Designing an antibody against a Prevotella communis amidase

A surface that mixes greasy and polar side chains poses a chemical problem: a binder must cover the first kind without stripping water from the second and leaving them unpaired. This site on N-acetylmuramoyl-L-alanine amidase from Prevotella communis is such a surface, with leucines, methionines and tyrosines lying among acids and amides. The binder is an antibody Fv. All structures here are modelled, so read every effect on binding as a prediction rather than a measurement.

Target sequence: MRHIKYIIINDSMPEVSRGKSSNIRIDNLGYHYVINSQGEMLNPIDVSNPANLTLETRNLKPETKHLKPQEVERLNACSIGVKYNGKLSDPRLRPLLLALLNELHQYYPEVTILAKSEYDRYHVRVRKDMNQLRRELSDMI

Starting design: VH: QVQLQESGPGLVKPSETLSLTCAVSGHSISSNETWGWIRQPPGRGLEWIGSIFNEDKPFTNPSLKSRATISVDTSKNQFSLKLNSVTAADTAVYYCARKDPKTLAPAYWGQGTLVTVSS VL: DIQLTQSPSFLSASVGDRVTIICRASQGIYELLAWYQQKPGKAPKLLIYAAFFLQSGVPSRFSGSGSGTEFTLTISSLQPEDFATYYCQQSKSKYWTFGQGTKVEIK

Predicted structure:
Amino acid sequence: MRHIKYIIINDSMPEVSRGKSSNIRIDNLGYHYVINSQGEMLNPIDVSNPANLTLETRNLKPETKHLKPQEVERLNACSIGVKYNGKLSDPRLRPLLLALLNELHQYYPEVTILAKSEYDRYHVRVRKDMNQLRRELSDMI
Amino acid sequence: QVQLQESGPGLVKPSETLSLTCAVSGHSISSNETWGWIRQPPGRGLEWIGSIFNEDKPFTNPSLKSRATISVDTSKNQFSLKLNSVTAADTAVYYCARKDPKTLAPAYWGQGTLVTVSS
Amino acid sequence: DIQLTQSPSFLSASVGDRVTIICRASQGIYELLAWYQQKPGKAPKLLIYAAFFLQSGVPSRFSGSGSGTEFTLTISSLQPEDFATYYCQQSKSKYWTFGQGTKVEIK
């Protein structure tokens, strides 16, 4: 099947400010797993299918903003997408995210776990909160 | 609705192989889920035997020392357990179960089938 | 290996009582714990996942709490249909480890 290199977590812009179940549809765009603000986990895309991510580079400078279309397509082909509609520090929702990541790692032990905002051409946009998440997961494995 | 049904012999002789099949209806096994076997000796607790993710990633309880093999037949929408070299200690109700991706926990269970290991 | 130990192994209570069951893990499992109810002759039924999320269709008198190594299932007002054996199960590892069970009897 697909060779999975990444788990890409999108934790940007919680849709909960816009409503409940309608936010699930927005959250489902291109992600294999969705954890909504209500604590529901959804699996709208089978992992045998590629992701359909809109990948935004985190911009400090305009020249490094954008991944080329080919880079996005390659990322979609080798990634599992997770939409997480909560704060990484939320003690109620974080256990679900850790549970999902722990399970996926057992199936795909060589994956790199990144926030969508951390992915760029040179992999230099490391987030401290994501490092804490990755360390917790490493201790669980 | 997803439904699971165990089938197989209710009586197995010591040293032989216990073989069980779980027929799945209302859902495809080729889905992005984990399927497992759990057993319960009479009057005792639940013991996980093994599971398989996406038909190609099996895991088994180390305490069974590789006696357990789990396999999938997607053409029949079934998954199976083989347990080698059984003894009386393997007498139990055997359940098949589906780990729900929404909860990451076995949420759908078959009704169970008693397997007695006896001469 | 992660081991789960439940306490008490048996308890007897009256309708309307608040019931508390404890599950202890041999190592930290974060919030990666589920609770099940099993009635005689039936398969286990999922009640709680990820320590405190209520499964759909489960009455709100059931609740879960805890993290790390100690977890609690609470029934706020025991009903006659709550006579059953309760199991905890960890989801930190690929193994589906269950606790030994707690049998709840209604007086």

Numbering runs sequentially along each chain, without an antibody numbering scheme. Each design is made from, and compared with, the best one so far, called the incumbent.

The first design makes light-chain Y30F and F52M, where the tyrosine rests on target M140 and the phenylalanine on target P95. Predicted affinity is essentially unchanged, and the incumbent stays. F30 touches target D139 and M140, M52 shifts to target R92, and heavy-chain S31 gains a hydrogen bond to target D46. The exchanges may simply balance.

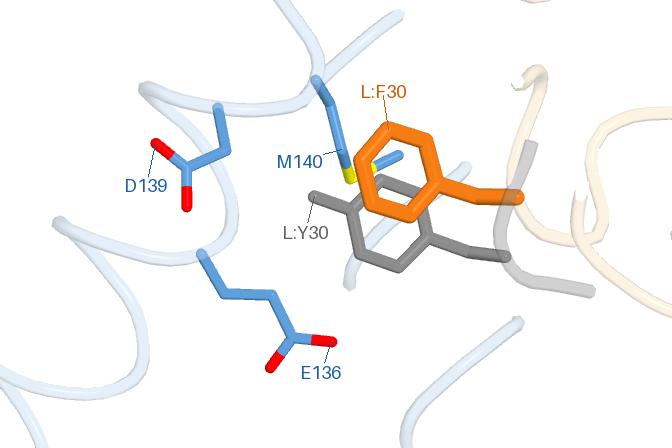
Light-chain Y30F is shown with the old side chain gray, the new one orange, and target E136, D139 and M140 blue. These views use one predicted model apiece and draw its polar contacts as dashes; the description keeps to bonds found in a majority of the models.

Next come heavy-chain N32L and K102D. N32 hydrogen-bonds with target Y33, N43, D46 and the V47 backbone, while K102 lies against target M41. Predicted affinity decreases sharply, and no reliable pose emerges. Leucine's side chain cannot form hydrogen bonds, a plausible cause, though the new acid may contribute.

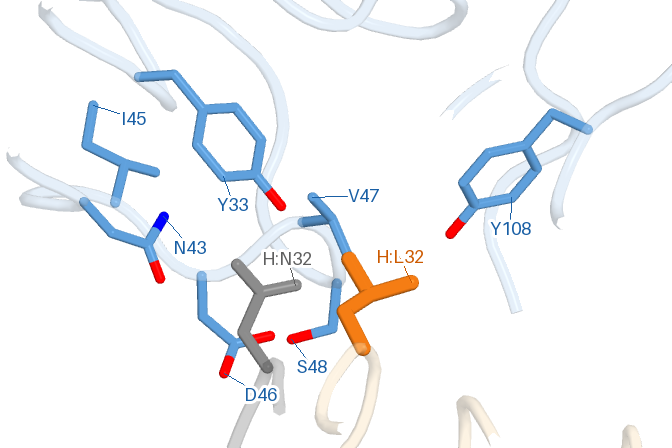
Heavy-chain N32L is overlaid on the incumbent's pose near target Y33, N43, D46 and V47.

Light-chain K92D and K94P alter two lysines whose backbones hydrogen-bond to target Q106; K92 also bonds to target N102 and M140. This design is far inferior by the score and cannot be placed with confidence. Proline may distort the loop, and aspartate may be repelled by nearby target D139.

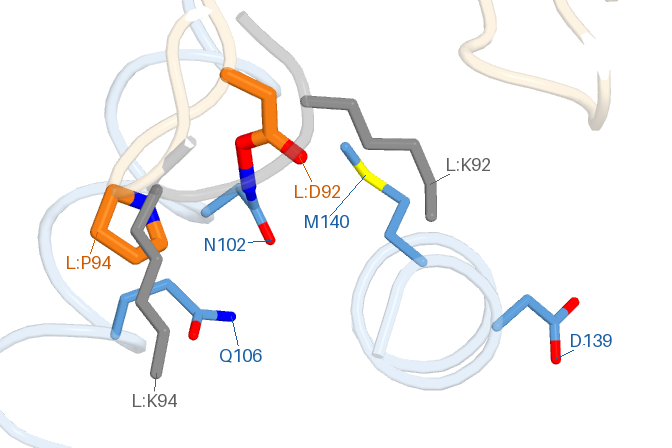
Light-chain K92D and K94P appear with target N102, Q106, D139 and M140.

Heavy-chain K102W replaces the lysine on target M41, and light-chain K92M the one engaging target N102, Q106 and M140. The pair underperforms in silico. W102 spreads over target E40, M41 and L42, but heavy-chain P101 leaves target N43. M92 keeps its own backbone bonds while losing the bond to the M140 backbone. The added nonpolar contact apparently does not repay these losses.

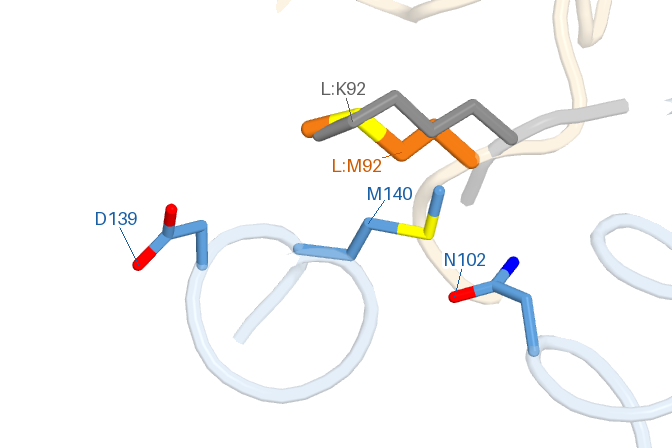
Light-chain K92M sits beside target N102, D139 and M140.

Heavy-chain N32R changes the asparagine bonded to target Y33 and N43, while light-chain L32E changes a leucine lying on target A99 and M140. Predicted affinity decreases steeply, leaving no trustworthy pose. Arginine may be too long for the asparagine's niche, and glutamate is probably costly to bury against nonpolar groups.

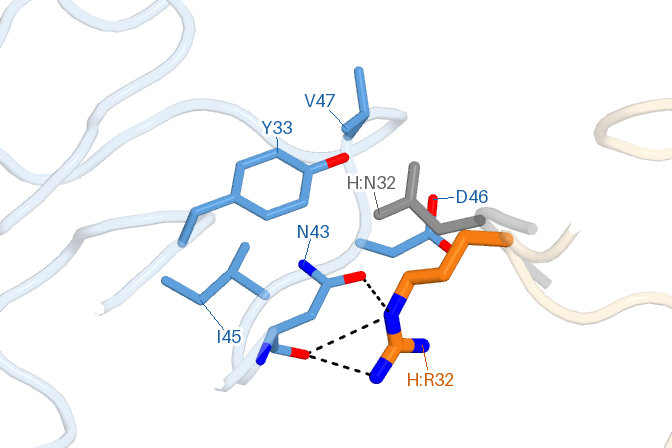
Heavy-chain N32R is drawn with target Y33, N43, D46 and V47.

Heavy-chain F53W and light-chain F53Y change rings that touch target Y107 and Y108, and target R92 and L96, respectively. The design outperforms the incumbent in silico, and both mutations carry forward. W53 keeps both tyrosine contacts and hydrogen-bonds to Y108. Light-chain Y53 touches target G39 and L96 and bonds to the R92 backbone. Adding a donor while keeping an aromatic face probably helps, though neither mutation can be credited alone.

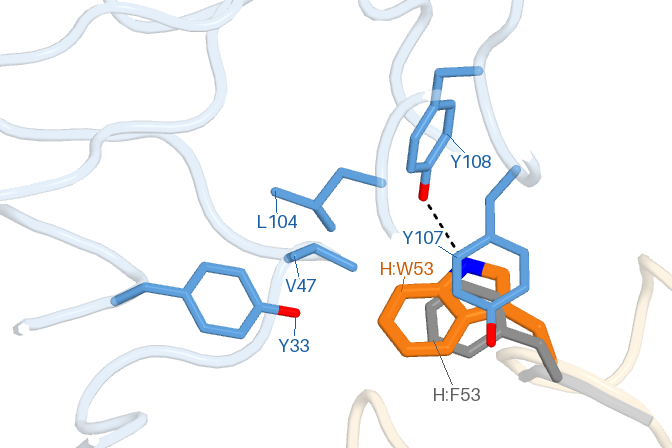
Heavy-chain F53W is shown among target Y33, V47, Y107 and Y108.

Light-chain L32E is now paired with light-chain K94G. The leucine covers target A99 and M140, and the lysine's backbone bonds to target Q106. The result is inferior by the score. Those contacts survive, although heavy-chain L104 loses touch with target E103. A charge on a nonpolar patch, or a loop loosened by glycine, could explain the cost.

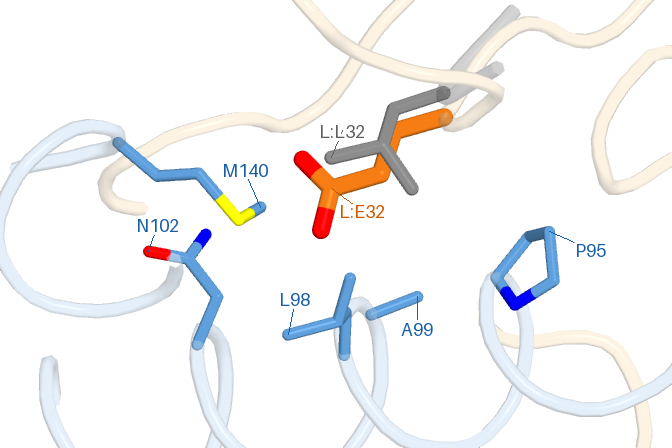
Light-chain L32E appears near target P95, A99, N102 and M140.

Heavy-chain D56V and P101S replace an aspartate that grazes target M1 and a proline resting on target N43. Predicted affinity decreases. V56 settles against M1, but S101 only brushes target M41 and N43. Target Y108 also loses its bond to heavy-chain W53 and its contact with heavy-chain K57, which may outweigh the gains.

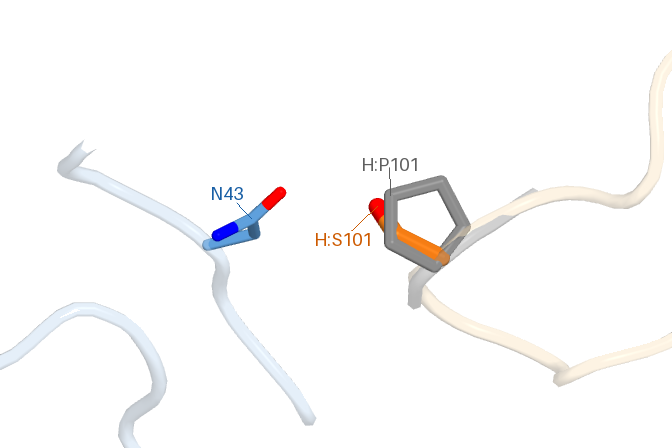
Heavy-chain P101S is drawn beside target N43.

Another design combines heavy-chain N32L, at the hydrogen bonds to target Y33, N43 and V47, with heavy-chain K57V, where lysine lies along target Y107 and Y108. It underperforms badly in silico and yields no dependable pose. Both designs containing N32L fare this way, which casts suspicion on the leucine without isolating it.

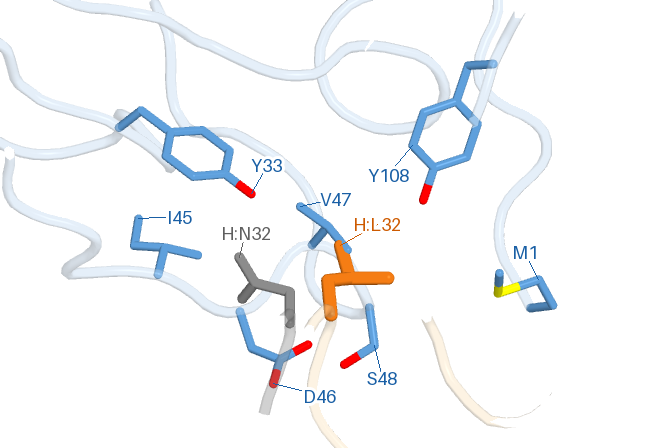
Heavy-chain N32L is laid onto the incumbent's pose beside target Y33, D46, V47 and Y108.

In heavy-chain T34I and P101Q, the old threonine hydrogen-bonds to target Y107 and the proline touches target N43. This design is inferior by the score. I34 presses on target E103 and Y107 without that bond, Q101 still reaches N43, and heavy-chain W53 loses hold of target Y108. The larger side chains may disturb the fit around the tyrosines.

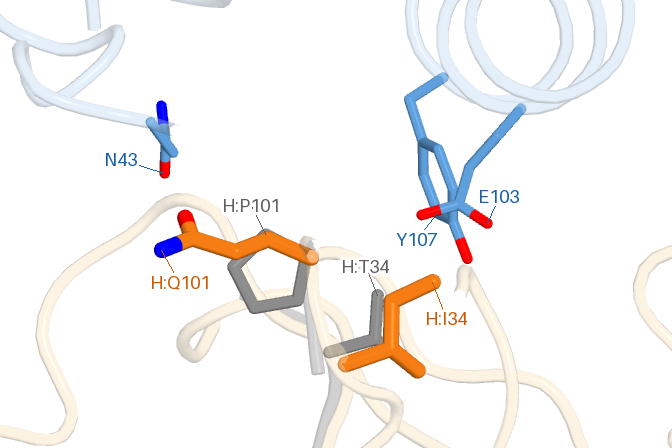
Heavy-chain T34I and P101Q appear with target N43, E103 and Y107.

Heavy-chain N32D and K102R change the asparagine bonded to target Y33, N43 and V47 and a lysine that now only skims target M41. Predicted affinity increases, making this the incumbent. D32 keeps the N43 and V47 bonds despite lying near the like charge of target D46, and R102 remains peripheral. Light-chain Y30 gains contact with target L98 and a bond to target D139. Aspartate probably fits because it preserves asparagine's size and polarity, but the local contacts do not explain the gain.

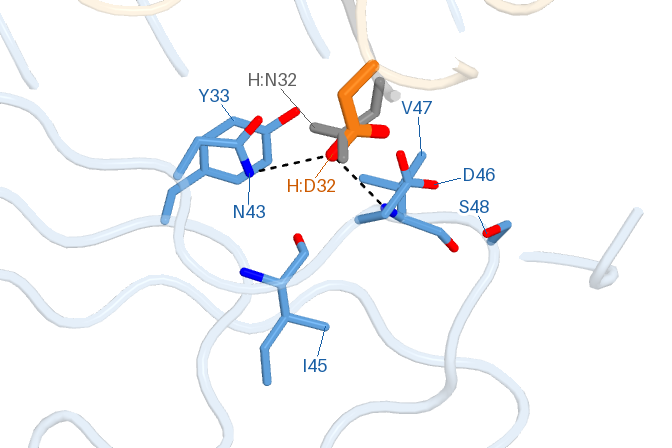
Heavy-chain N32D is shown with target Y33, N43, D46 and V47.

Heavy-chain W53Y and K57I alter two residues lying on target Y107 and Y108, with the tryptophan also reaching target V47. The combination underperforms in silico. Y53 bonds to Y108 but gives up V47, I57 touches only Y107, and light-chain Y30 loses its recent gains. A short, branched isoleucine may be unable to span both rings as lysine does.

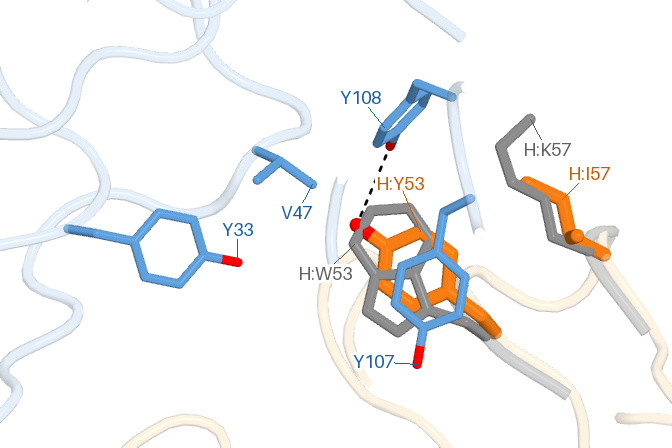
Heavy-chain W53Y and K57I are drawn near target Y33, V47, Y107 and Y108.

Heavy-chain K99F replaces the lysine salt-bridged to target E103, and light-chain K94F replaces one touching target Q106. Predicted affinity decreases greatly, and the binding pose is uncertain. Leaving E103 without its countercharge is a likely cause, though the light-chain ring may also interfere.

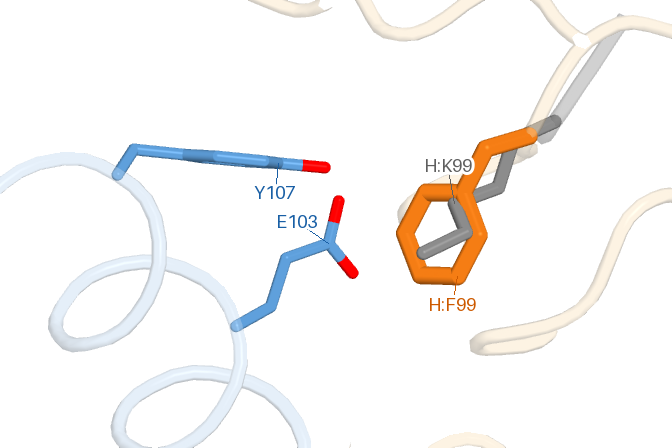
Heavy-chain K99F is superimposed on the incumbent's pose with target E103 and Y107.

Heavy-chain K99W revisits that salt bridge, together with light-chain Y53F, where tyrosine touches target R92 and L96 and bonds to the R92 backbone. The design is far inferior by the score. W99 touches target E103 but cannot pair with its charge, and F53 keeps only L96. Nonpolar contact seems a poor substitute for these polar interactions.

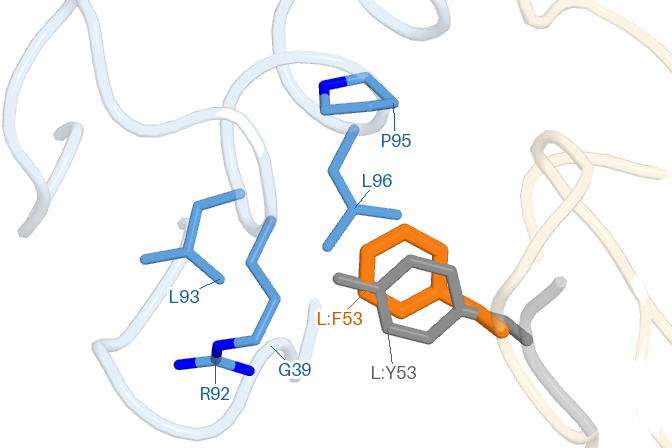
Light-chain Y53F appears among target G39, R92, P95 and L96.

Heavy-chain W53Y, at the ring touching target V47, Y107 and Y108, now accompanies heavy-chain A105Q, at an alanine with no lasting target contact. This design is superior by the score and becomes the incumbent. Y53 lies on both tyrosines and bonds to Y108, heavy-chain D32 gains a bond to target Y33, and Q105 finds no consistent partner. The contrast with the earlier W53Y design suggests that K57I is harmful, that A105Q helps indirectly, or both.

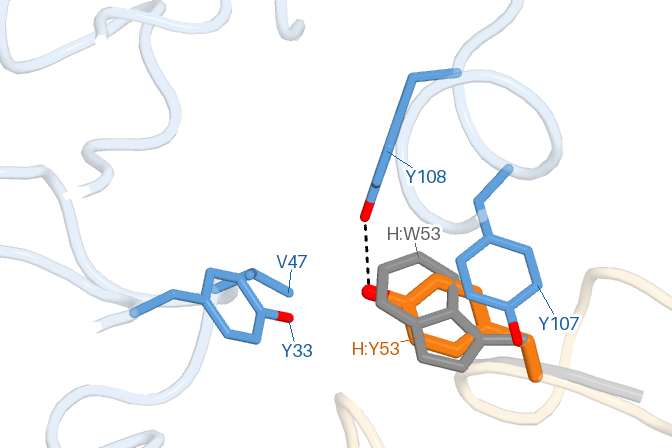
Heavy-chain W53Y is shown beside target Y33, V47, Y107 and Y108.

Heavy-chain R102Q and light-chain L32S replace an arginine grazing target M41 and the leucine on target A99 and M140. Predicted affinity decreases. Q102 stays marginal, S32 scarcely reaches M140, and light-chain Y30 and S91 lose contacts with target L98 and N102, respectively. Serine is probably too small and polar to cover this patch.

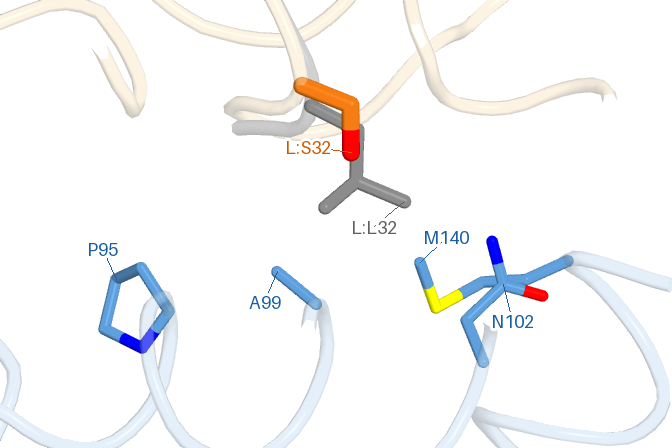
Light-chain L32S is drawn with target P95, A99, N102 and M140.

Heavy-chain T34S and R102K change the threonine bonded to target Y107 and the arginine at the edge of target M41. The design performs about equally in silico, so the incumbent stays. S34 only brushes Y107, and K102 remains loosely engaged. This suggests that neither the threonine's bond nor the arginine is essential.

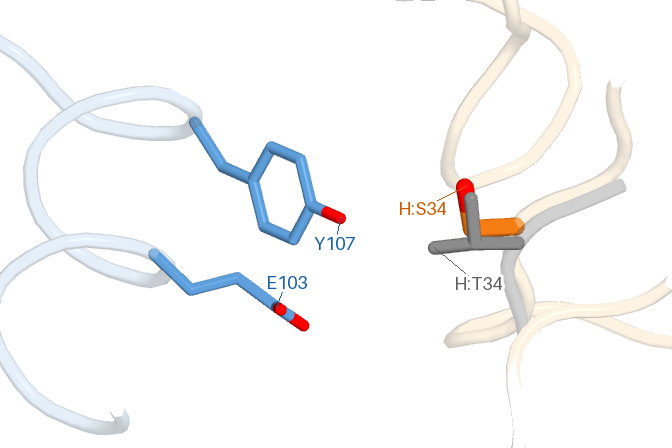
Heavy-chain T34S appears beside target E103 and Y107.

The best design overall carries heavy-chain N32D, F53Y, K102R and A105Q with light-chain F53Y. It far outperforms the start in silico, and its interface is modelled with confidence.

Final design: VH: QVQLQESGPGLVKPSETLSLTCAVSGHSISSDETWGWIRQPPGRGLEWIGSIYNEDKPFTNPSLKSRATISVDTSKNQFSLKLNSVTAADTAVYYCARKDPRTLQPAYWGQGTLVTVSS VL: DIQLTQSPSFLSASVGDRVTIICRASQGIYELLAWYQQKPGKAPKLLIYAAFYLQSGVPSRFSGSGSGTEFTLTISSLQPEDFATYYCQQSKSKYWTFGQGTKVEIK

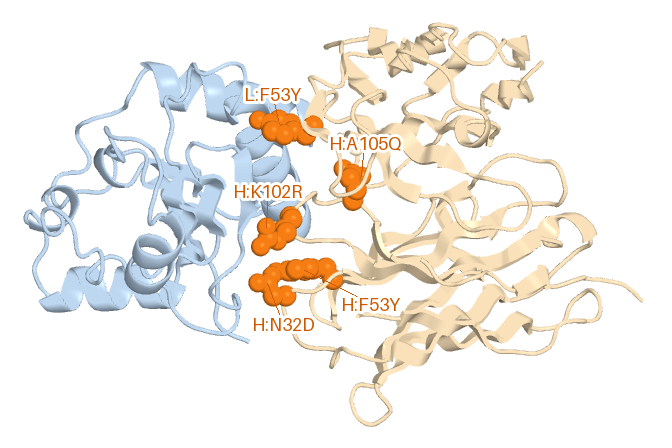
The whole final complex shows the target in pale blue and the binder in pale orange, with side chains that differ from the start as orange spheres.

Because mutations come in pairs, the preferences of single positions are inferences. On the heavy chain, the predictions favor a compact polar residue at 32, aspartate or asparagine, for target Y33, N43 and the V47 backbone, and lysine at 99 to pair with target E103. Target Y107 and Y108 suit a hydrogen-bonding aromatic at heavy-chain 53 and a long side chain at 57. Heavy-chain L104, never varied, covers target M41, A99 and L100.

On the light chain, the predictions favor leucine at 32 over target A99 and M140, tyrosine at 53 for the target R92 backbone, and lysines at 92 and 94 in the loop facing target N102 and Q106, with K92 also pairing with target D139. They disfavor leucine or arginine at heavy-chain 32, aromatics at heavy-chain 99, replacing heavy-chain P101, and polar side chains at light-chain 32. Across the site, they favor keeping nonpolar patches covered and polar groups paired over simply adding bulk.